# Mutating a nanobody against a bacterial HNH domain protein

The surface this nanobody covers on its target, a bacterial HNH domain-containing protein, combines loop and helix. A loop presents histidine, arginine and several nonpolar side chains, while a helical stretch displays acidic residues alongside a phenylalanine and a lysine.

Target sequence: MRIKVDKADQMFSWYVRKRDDHCMRCLSPVGYNLKGQPNTHENSHYFGRRKENTRYDPENCDTLCTACHVTWGSEDREDYRDFKIKQLGEEGFKNLMIRSYLTKKKDRAASYIYAKTLYDSIPSLE

Starting nanobody: QVQLQESGGGLVQAGGSLRLSCTASGRTSDIYASGWFRQAPGKEREFVATVSSSRGRTDYADSVKGRFTISRDNAKNTVYLQMNSLKPEDTAVYYCAAGPFGPSPRGRSKPYWGQGTQVTVSS

Here is the predicted structure of the unmutated complex.
């Protein structure tokens, strides 16, 4: 069975996970394969993936392990909100919310190029 | 930017208790979560417990649930790990960690780590 992977989503997930290097909730470290690519944890979107304007927005995305992704995504959304407000400030969080409501035409080739540029800009891990 | 100082480690008999402390200084407003990890000789560093700064939500590794309690004192910028019913298997260097908040255009966030404090549980 062939697994279909959106290249822009995968590249952006690598960027987010390498950028953060740990779960933002519980601090568990991200694992990497021999090529230095993230192979554990998940890219969590605060405003959902259907909102294209923020789908590839670095401020909308945080690395979470699977358990914390469930916790913040469903069991304790208020704690996730408090984290984002602390992370971005009240003004920054409000601006992200506004951006999440803006309509954006999909352009996944442009999104991929953007994500790869971000990923390549992260210094090598020790 | 953030410095973490652990204390409270030492030698204790099985069944005993210890309380570890981790005091943060510097830009402590950047910390969202704090926690404890441990590393036994020849093993990888493993998760022990965390507490979030905003709502005090706690999580524990299964191996310590019911025996260890993590707590924080925001006024002192200090996180505690109360370790009860200690077992020889709990012997390790215990590291305090604090998670800086999220993305920066200039680079990636990394947890801050303390220097570690030795806990030894004799049988």
């Amino acid at each position: 069975m062939r697994i279909k992977v959106d290249k822009a989503d995968q590249m952006f997930s690598w960027y987010v996970r390498k950028r953060d290097d740990h779960c933002m909730r519980c601090l568990s470290p991200v694992g990497y394969n021999l090529k230095g690519q993230p192979n554990t944890h998940e890219n969590s979107h605060y405003f959902g993936r259907r909102k294209e304007n923020t789908r590839y927005d670095p401020e909308n995305c945080d690395t979470l392990c699977t358990a914390c992704h469930v916790t913040w995504g469903s069991e304790d959304r208020e704690d996730y909100r408090d984290f984002k407000i602390k992370q971005l400030g009240e003004e920054g969080f409000k601006n992200l919310m506004i951006r999440s409501y803006l309509t954006k035409k999909k352009d996944r080739a442009a999104s991929y190029i953007y994500a790869k540029t971000l990923y390549d800009s992260i210094p090598s891990l020790e | 930017q953030v410095q973490l100082q652990e204390s409270g480690g030492g030698l204790v008999q099985a069944g005993g208790s210890l309380r570890l402390s981790c005091t943060a200084s510097g830009r402590t407003s950047d910390i969202y979560a704090s926690g404890w990890f441990r590393q036994a000789p020849g093993k990888e560093r493993e998760f022990v417990a965390t507490v979030s700064s905003s709502r005090g939500r706690t999580d524990y590794a299964d191996s310590v649930k019911g025996r260890f309690t993590i707590s924080r004192d925001n006024a002192k910028n200090t996180v505690y790990l109360q370790m009860n019913s200690l077992k020889p298997e709990d012997t390790a260097v215990y590291y305090c960690a604090a998670g800086p908040f999220g993305p920066s255009p200039r680079g990636r966030s990394k947890p801050y780590w303390g220097q570690g404090t030795q806990v030894t549980v004799s049988s």

Residues are numbered sequentially along each chain, not by an antibody convention. At the start, the binder's three recognition loops, CDR1, CDR2 and CDR3, all touch the target. Each variant is compared with the reference, the best design up to that point. All structures and binding changes described here are computational predictions rather than experimental observations.

## G99L

Problem: Binder Gly99, in CDR3, only grazes target His22 and Leu27. What happens when it becomes a nonpolar leucine?

Solution: Predicted affinity falls sharply, and the starting design remains the reference. The variant has no reliable modelled placement, so its contacts are unknown. The loop may need glycine's small size or backbone freedom here.

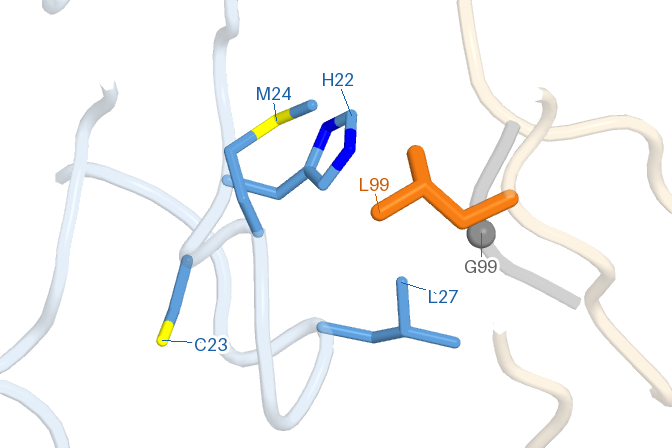
G99L near target His22, Met24 and Leu27, with the old side chain in gray, the new one in orange and target residues in blue. In every panel, a dashed line is a polar contact in that particular model; only those that persist from model to model count as bonds in the text.

## G99H

Problem: Histidine offers a ring that can form hydrogen bonds. How does it fare in place of binder Gly99, beside target His22 and Leu27?

Solution: Computed binding goes down, so glycine stays. The binding geometry is again uncertain, but losses with both polar and nonpolar replacements suggest a constraint on space or loop shape.

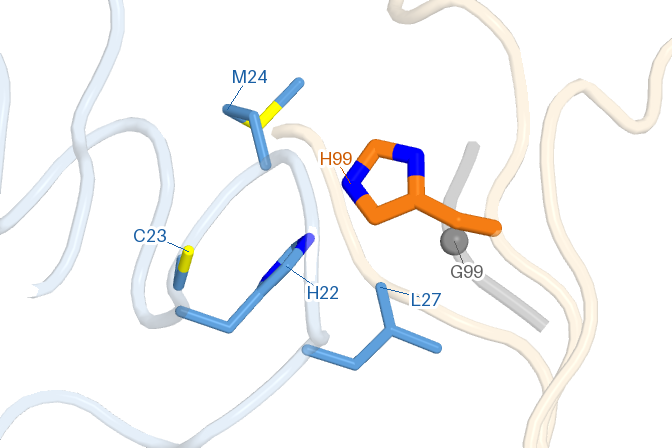
G99H with target His22, Cys23, Met24 and Leu27.

## R108E

Problem: Binder Arg108, in CDR3, rests against target Leu125. What follows from reversing its charge with glutamate?

Solution: The predicted effect is negative, and the mutation is dropped. No trustworthy pose emerges. One possibility is that glutamate is repelled by the nearby target residues Asp20 and Asp21.

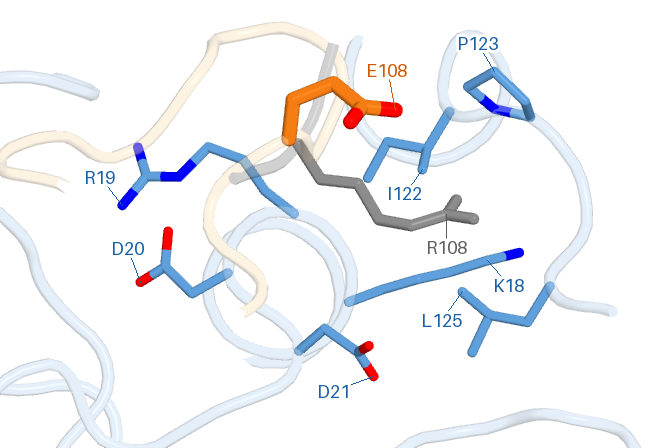
R108E laid onto the reference pose, with target Arg19, Asp20, Asp21 and Leu125.

## K110Y

Problem: Binder Lys110, also in CDR3, lightly brushes target Asp20, Asp21 and His22. How does an aromatic tyrosine compare?

Solution: Computed binding goes down steeply, and lysine is retained. The new contacts cannot be assigned with confidence. Tyrosine may forfeit an attraction to the two aspartates, or its ring may fit poorly.

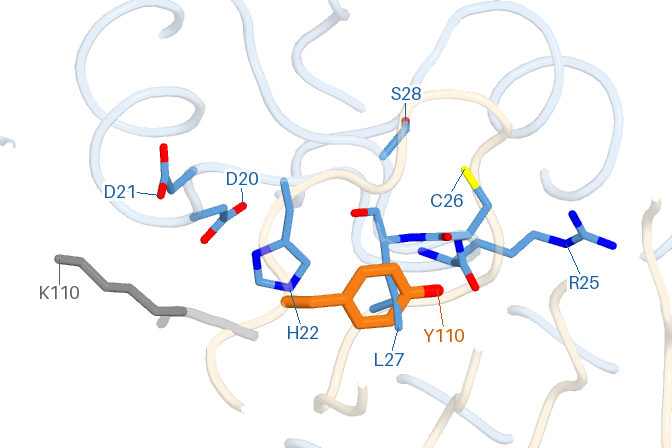
K110Y superimposed on the reference pose, with target Asp20, Asp21, His22 and Leu27.

## K110D

Problem: Suppose binder Lys110 becomes a short, acidic aspartate instead. What does that do next to target Asp20, Asp21 and His22?

Solution: The predicted effect is strongly negative, leaving the reference unchanged. This variant also lacks a dependable pose. Both replacements remove a positive charge near acidic residues, which suggests that lysine contributes electrostatically despite little direct contact.

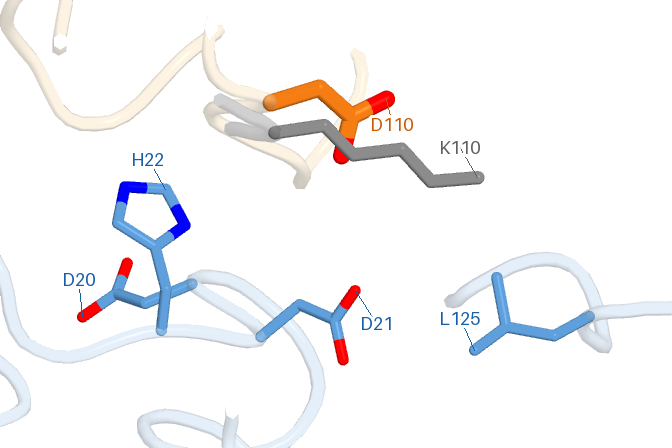
K110D with target Asp20, Asp21, His22 and Leu125.

## F101Y

Problem: Binder Phe101, in CDR3, lies against target Gln87. Does adding a hydroxyl to make tyrosine matter?

Solution: Predicted affinity is essentially unchanged, so phenylalanine stays. Tyr101 contacts target Phe83, Lys86 and Gln87, while binder Tyr32 gains contact with target Leu27 and a hydrogen bond to the backbone of target Met24. Either ring seems acceptable, and the added contacts bring no clear advantage.

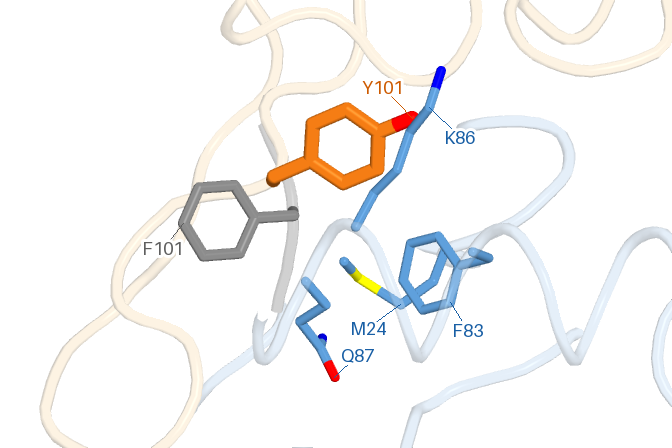
F101Y among target Met24, Phe83, Lys86 and Gln87.

## S29E

Problem: Binder Ser29, in CDR1, has no consistent contact with the target. What does a longer, negatively charged glutamate do here?

Solution: Predicted affinity rises, and S29E joins the reference. Glu29 just reaches target Lys86. Elsewhere, binder Pro105 gains contact with target Pro58, and binder Arg108 hydrogen-bonds to the backbone of target Lys18. Attraction to Lys86 is a plausible contributor, though the direct contact is marginal.

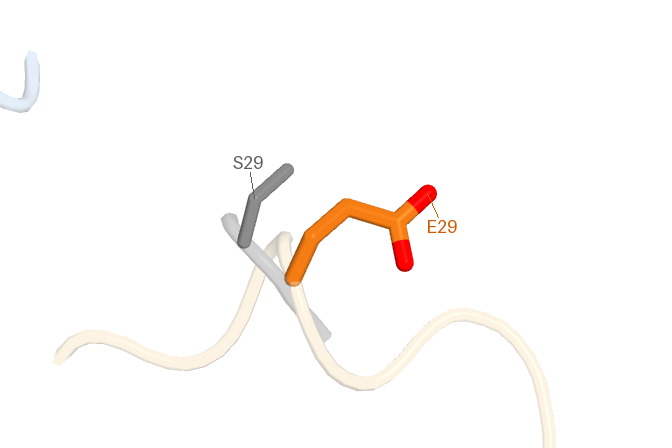
S29E, with no target residue near enough to draw.

## S54R

Problem: Binder Ser54, in CDR2, hydrogen-bonds to target Asp79 and sits against Asp82. How does arginine fare on this acidic patch?

Solution: Computed binding goes down, and serine is kept. Arg54 forms a salt bridge with target Asp82, but the bond to Asp79 disappears, as does one between binder Ser53 and target Lys86. The long side chain probably disturbs a close polar fit worth more than the new charge pair.

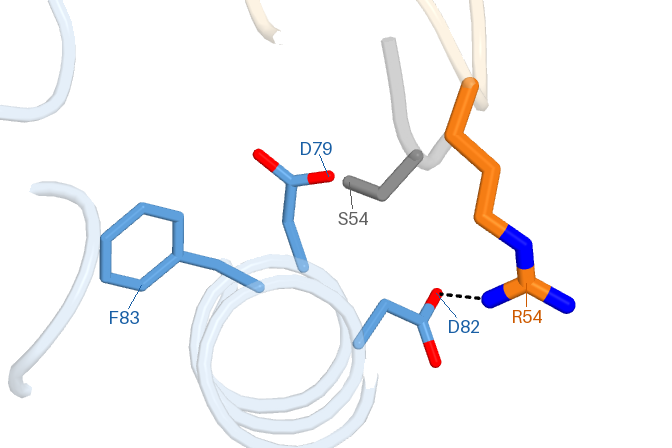
S54R beside target Asp79, Asp82 and Phe83.

## R55D

Problem: Binder Arg55, in CDR2, lies along target Glu78, Asp79 and Asp82, forming salt bridges with Glu78 and Asp82. What if it becomes aspartate?

Solution: Predicted affinity falls by a wide margin, so the reference stands. The variant cannot be placed reliably. Lost salt bridges and repulsion from the acidic helix are the likely causes.

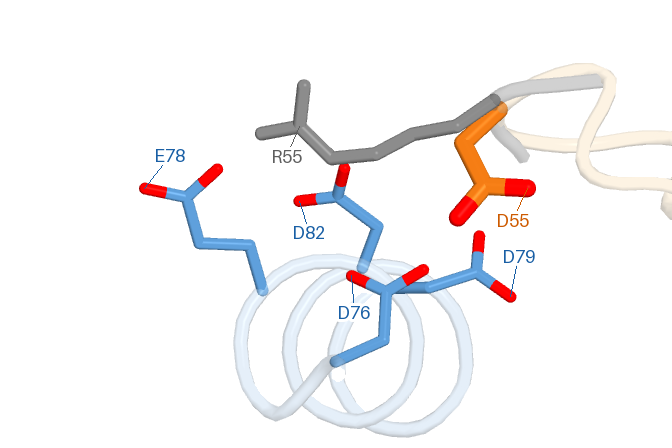
R55D laid onto the reference pose, with target Asp76, Glu78, Asp79 and Asp82.

## P100A

Problem: Binder Pro100, in CDR3, makes glancing contact with target His22 and Met24. What comes of exchanging its rigid ring for alanine?

Solution: The predicted effect is strongly positive, and P100A is carried forward with S29E. Ala100 has no persistent target contact. Binder Pro105 loses its contact with target Pro58 and its backbone hydrogen bond to Tyr15, and binder Arg108 loses its bond to target Lys18. These contacts do not explain the gain; perhaps removing proline lets CDR3 adopt a less strained shape.

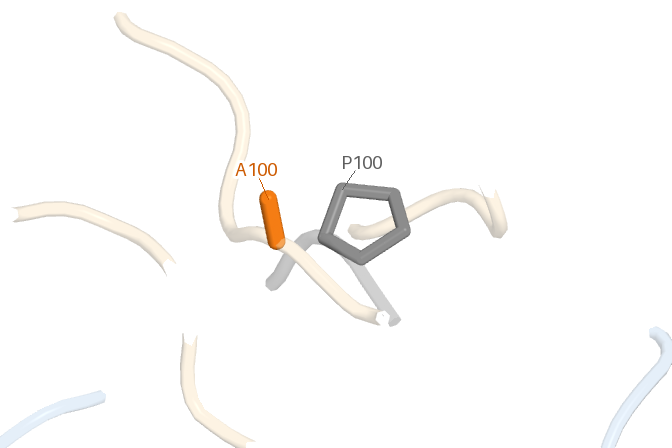
P100A, with no target residue within drawing distance.

## D30M

Problem: Binder Asp30, in CDR1, skims target Lys86. What is the effect of a flexible, uncharged methionine?

Solution: Computed binding holds about level, and the mutation is not adopted. Met30 has similarly faint contact with Lys86, while binder Arg55 gains packing against target Asp82. The charge at position 30 appears dispensable.

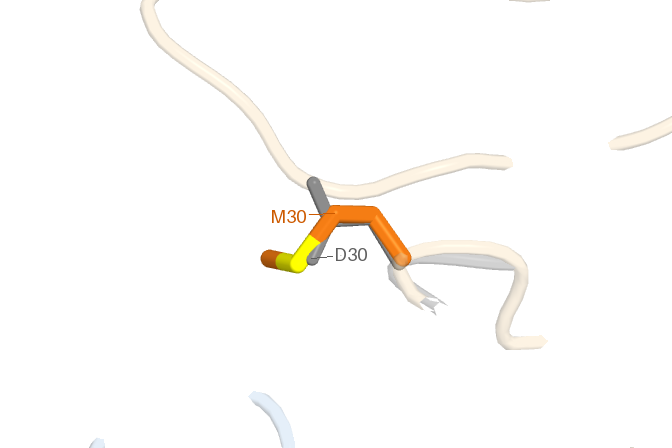
D30M, with no target residue close enough to show.

## R55T

Problem: In the reference, binder Arg55 rests on target Glu78 and Asp79 and pairs its charge with Glu78 and Asp82. How does a small, polar threonine compare?

Solution: Predicted affinity falls, so arginine stays. Thr55 hydrogen-bonds to target Asp76 and contacts Glu78 and Asp79. Binder Ser54 gains a hydrogen bond to target Asp82, but binder Ser53 loses its bond to target Lys86. Binder Arg57 gives up its salt bridge with target Asp76 and contact with Asp79, settling against target Thr71 and near the like-charged Arg25. The new hydrogen bonds apparently cannot repay the lost salt bridges.

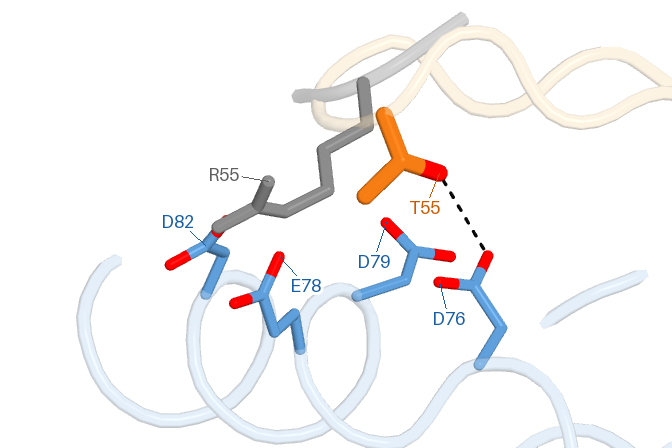
R55T with target Asp76, Glu78, Asp79 and Asp82.

## G99S

Problem: Binder Gly99 now sits next to Ala100 and has only faint contact with target Leu27. What does a small serine do in this setting?

Solution: Computed binding goes down a long way, and glycine remains. Ser99 hydrogen-bonds to target His22, but binder Tyr32 loses its own bond to that histidine, and binder Ala33 loses contact with target Leu27. Together with leucine and histidine, this suggests that even a small side chain upsets the local fit.

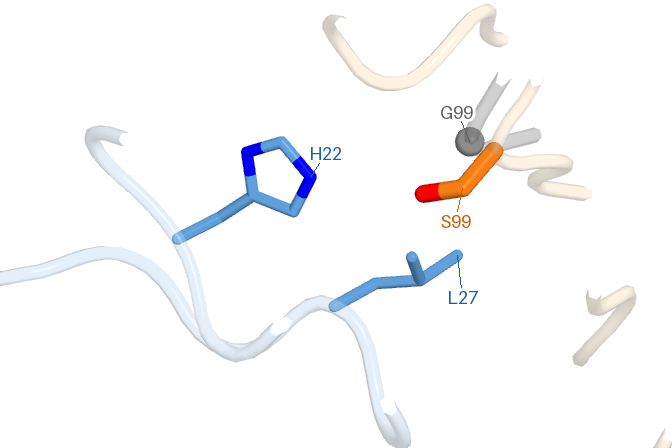
G99S beside target His22 and Leu27.

## R55V

Problem: Valine is branched and nonpolar. What happens when it replaces binder Arg55, the salt-bridge partner of target Glu78 and Asp82?

Solution: The predicted effect is negative, and the variant is set aside. Val55 only grazes target Asp79 and Asp82. All three replacements lack the long, positively charged side chain that this patch seems to favor.

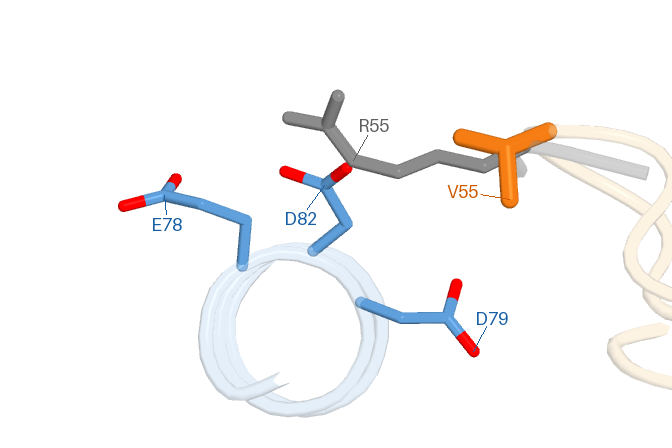
R55V with target Glu78, Asp79 and Asp82.

## D30F

Problem: Binder Asp30 is just within reach of target Lys86. Does a bulky phenylalanine make a difference?

Solution: The predicted effect is roughly neutral, so aspartate is kept. Phe30 also makes only slight contact with Lys86. As with methionine, the side chain probably lies too far toward the rim to matter much.

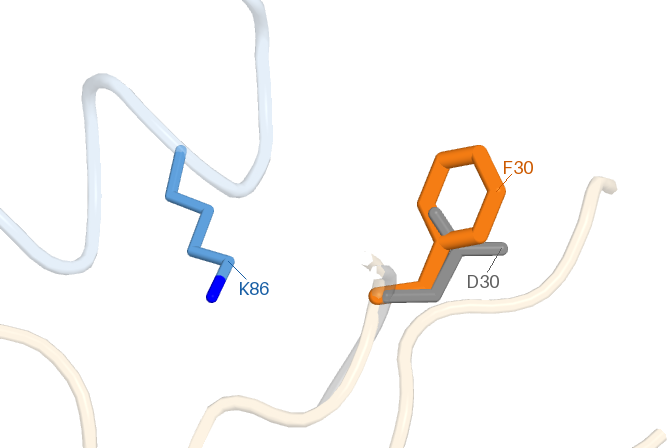
D30F near target Lys86.

## A33L

Problem: Binder Ala33, in CDR1, sits against target Leu27. How does a larger hydrophobic residue, leucine, fare there?

Solution: Predicted affinity falls markedly, and alanine stays. Leu33 touches target Cys26 and Leu27, but binder Phe37 loses contact with target Ser28, and binder Thr50 with target Cys26. Binder Tyr32 gains contacts with target Met24 and Lys86, while binder Arg55 shifts its packing from target Asp79 to Asp82. The extra bulk likely pushes neighboring residues out of position.

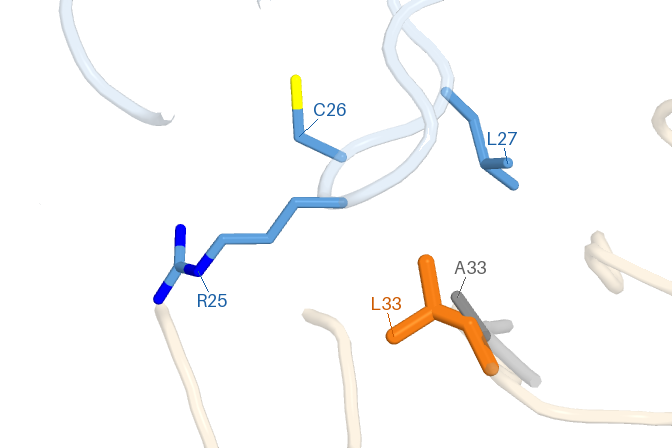
A33L with target Arg25, Cys26 and Leu27.

## P111L

Problem: Binder Pro111, in CDR3, rests on target His22. How does leucine fare in its place?

Solution: Computed binding goes up, and this variant becomes the reference. Leu111 keeps the His22 contact and also reaches target Leu27. Added hydrophobic packing is a likely reason, possibly helped by a freer backbone.

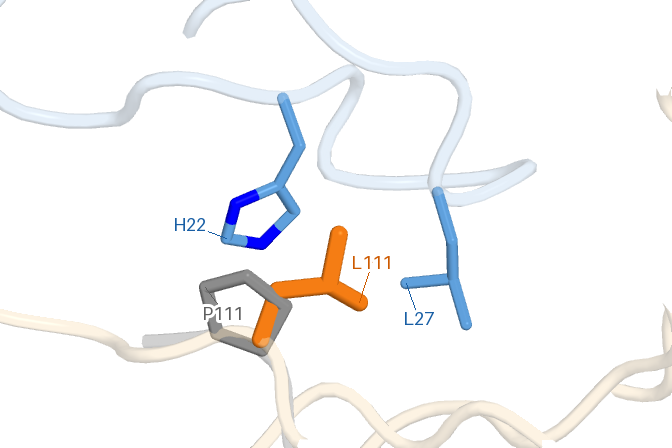
P111L beside target His22 and Leu27.

## S29E, P100A and P111L together

The best design overall carries S29E, P100A and P111L. Its predicted affinity is far above that of the starting nanobody, and its interface is modelled with confidence.

Final nanobody: QVQLQESGGGLVQAGGSLRLSCTASGRTEDIYASGWFRQAPGKEREFVATVSSSRGRTDYADSVKGRFTISRDNAKNTVYLQMNSLKPEDTAVYYCAAGAFGPSPRGRSKLYWGQGTQVTVSS

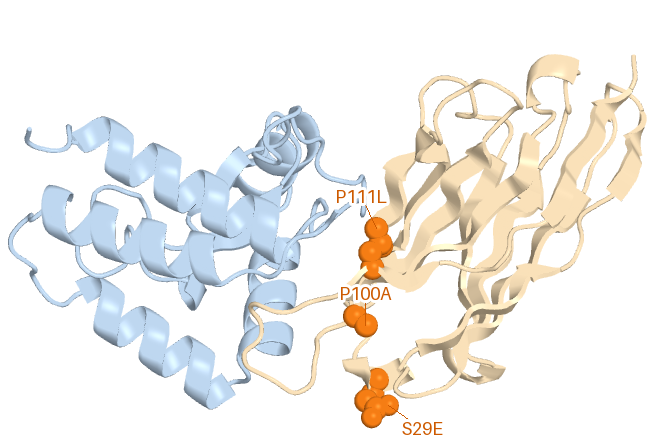
The whole final complex, with the target pale blue, the binder pale orange and the side chains from S29E, P100A and P111L as orange spheres.

## What this target wants from a binder

At the acidic patch, the predictions favor long, positive side chains beside small polar ones. Binder Arg55 pairs with target Glu78 and Asp82, and binder Ser54 hydrogen-bonds to target Asp79. Binder Arg57 and Asp59 form salt bridges with target Asp76 and Arg25 respectively, though neither is tested by mutation.

Around target His22 and Leu27, they favor closely fitted packing: glycine at binder position 99, alanine at 33 and leucine at 111, with alanine preferred to proline at 100. Binder Tyr32 hydrogen-bonds to that histidine, while binder Phe37 and Thr50 cover more of the same target loop.

Target Lys86 hydrogen-bonds to binder Ser53 and the backbones of Glu29 and Ile31, and glutamate is preferred to serine at position 29. Nearby, binder position 101 accepts phenylalanine or tyrosine, and position 30 tolerates quite different side chains.

The predictions argue against adding bulk at binder positions 33, 54 and 99, and against replacing the positive residues at 55, 108 and 110. A new contact is best judged together with the neighboring contacts it displaces.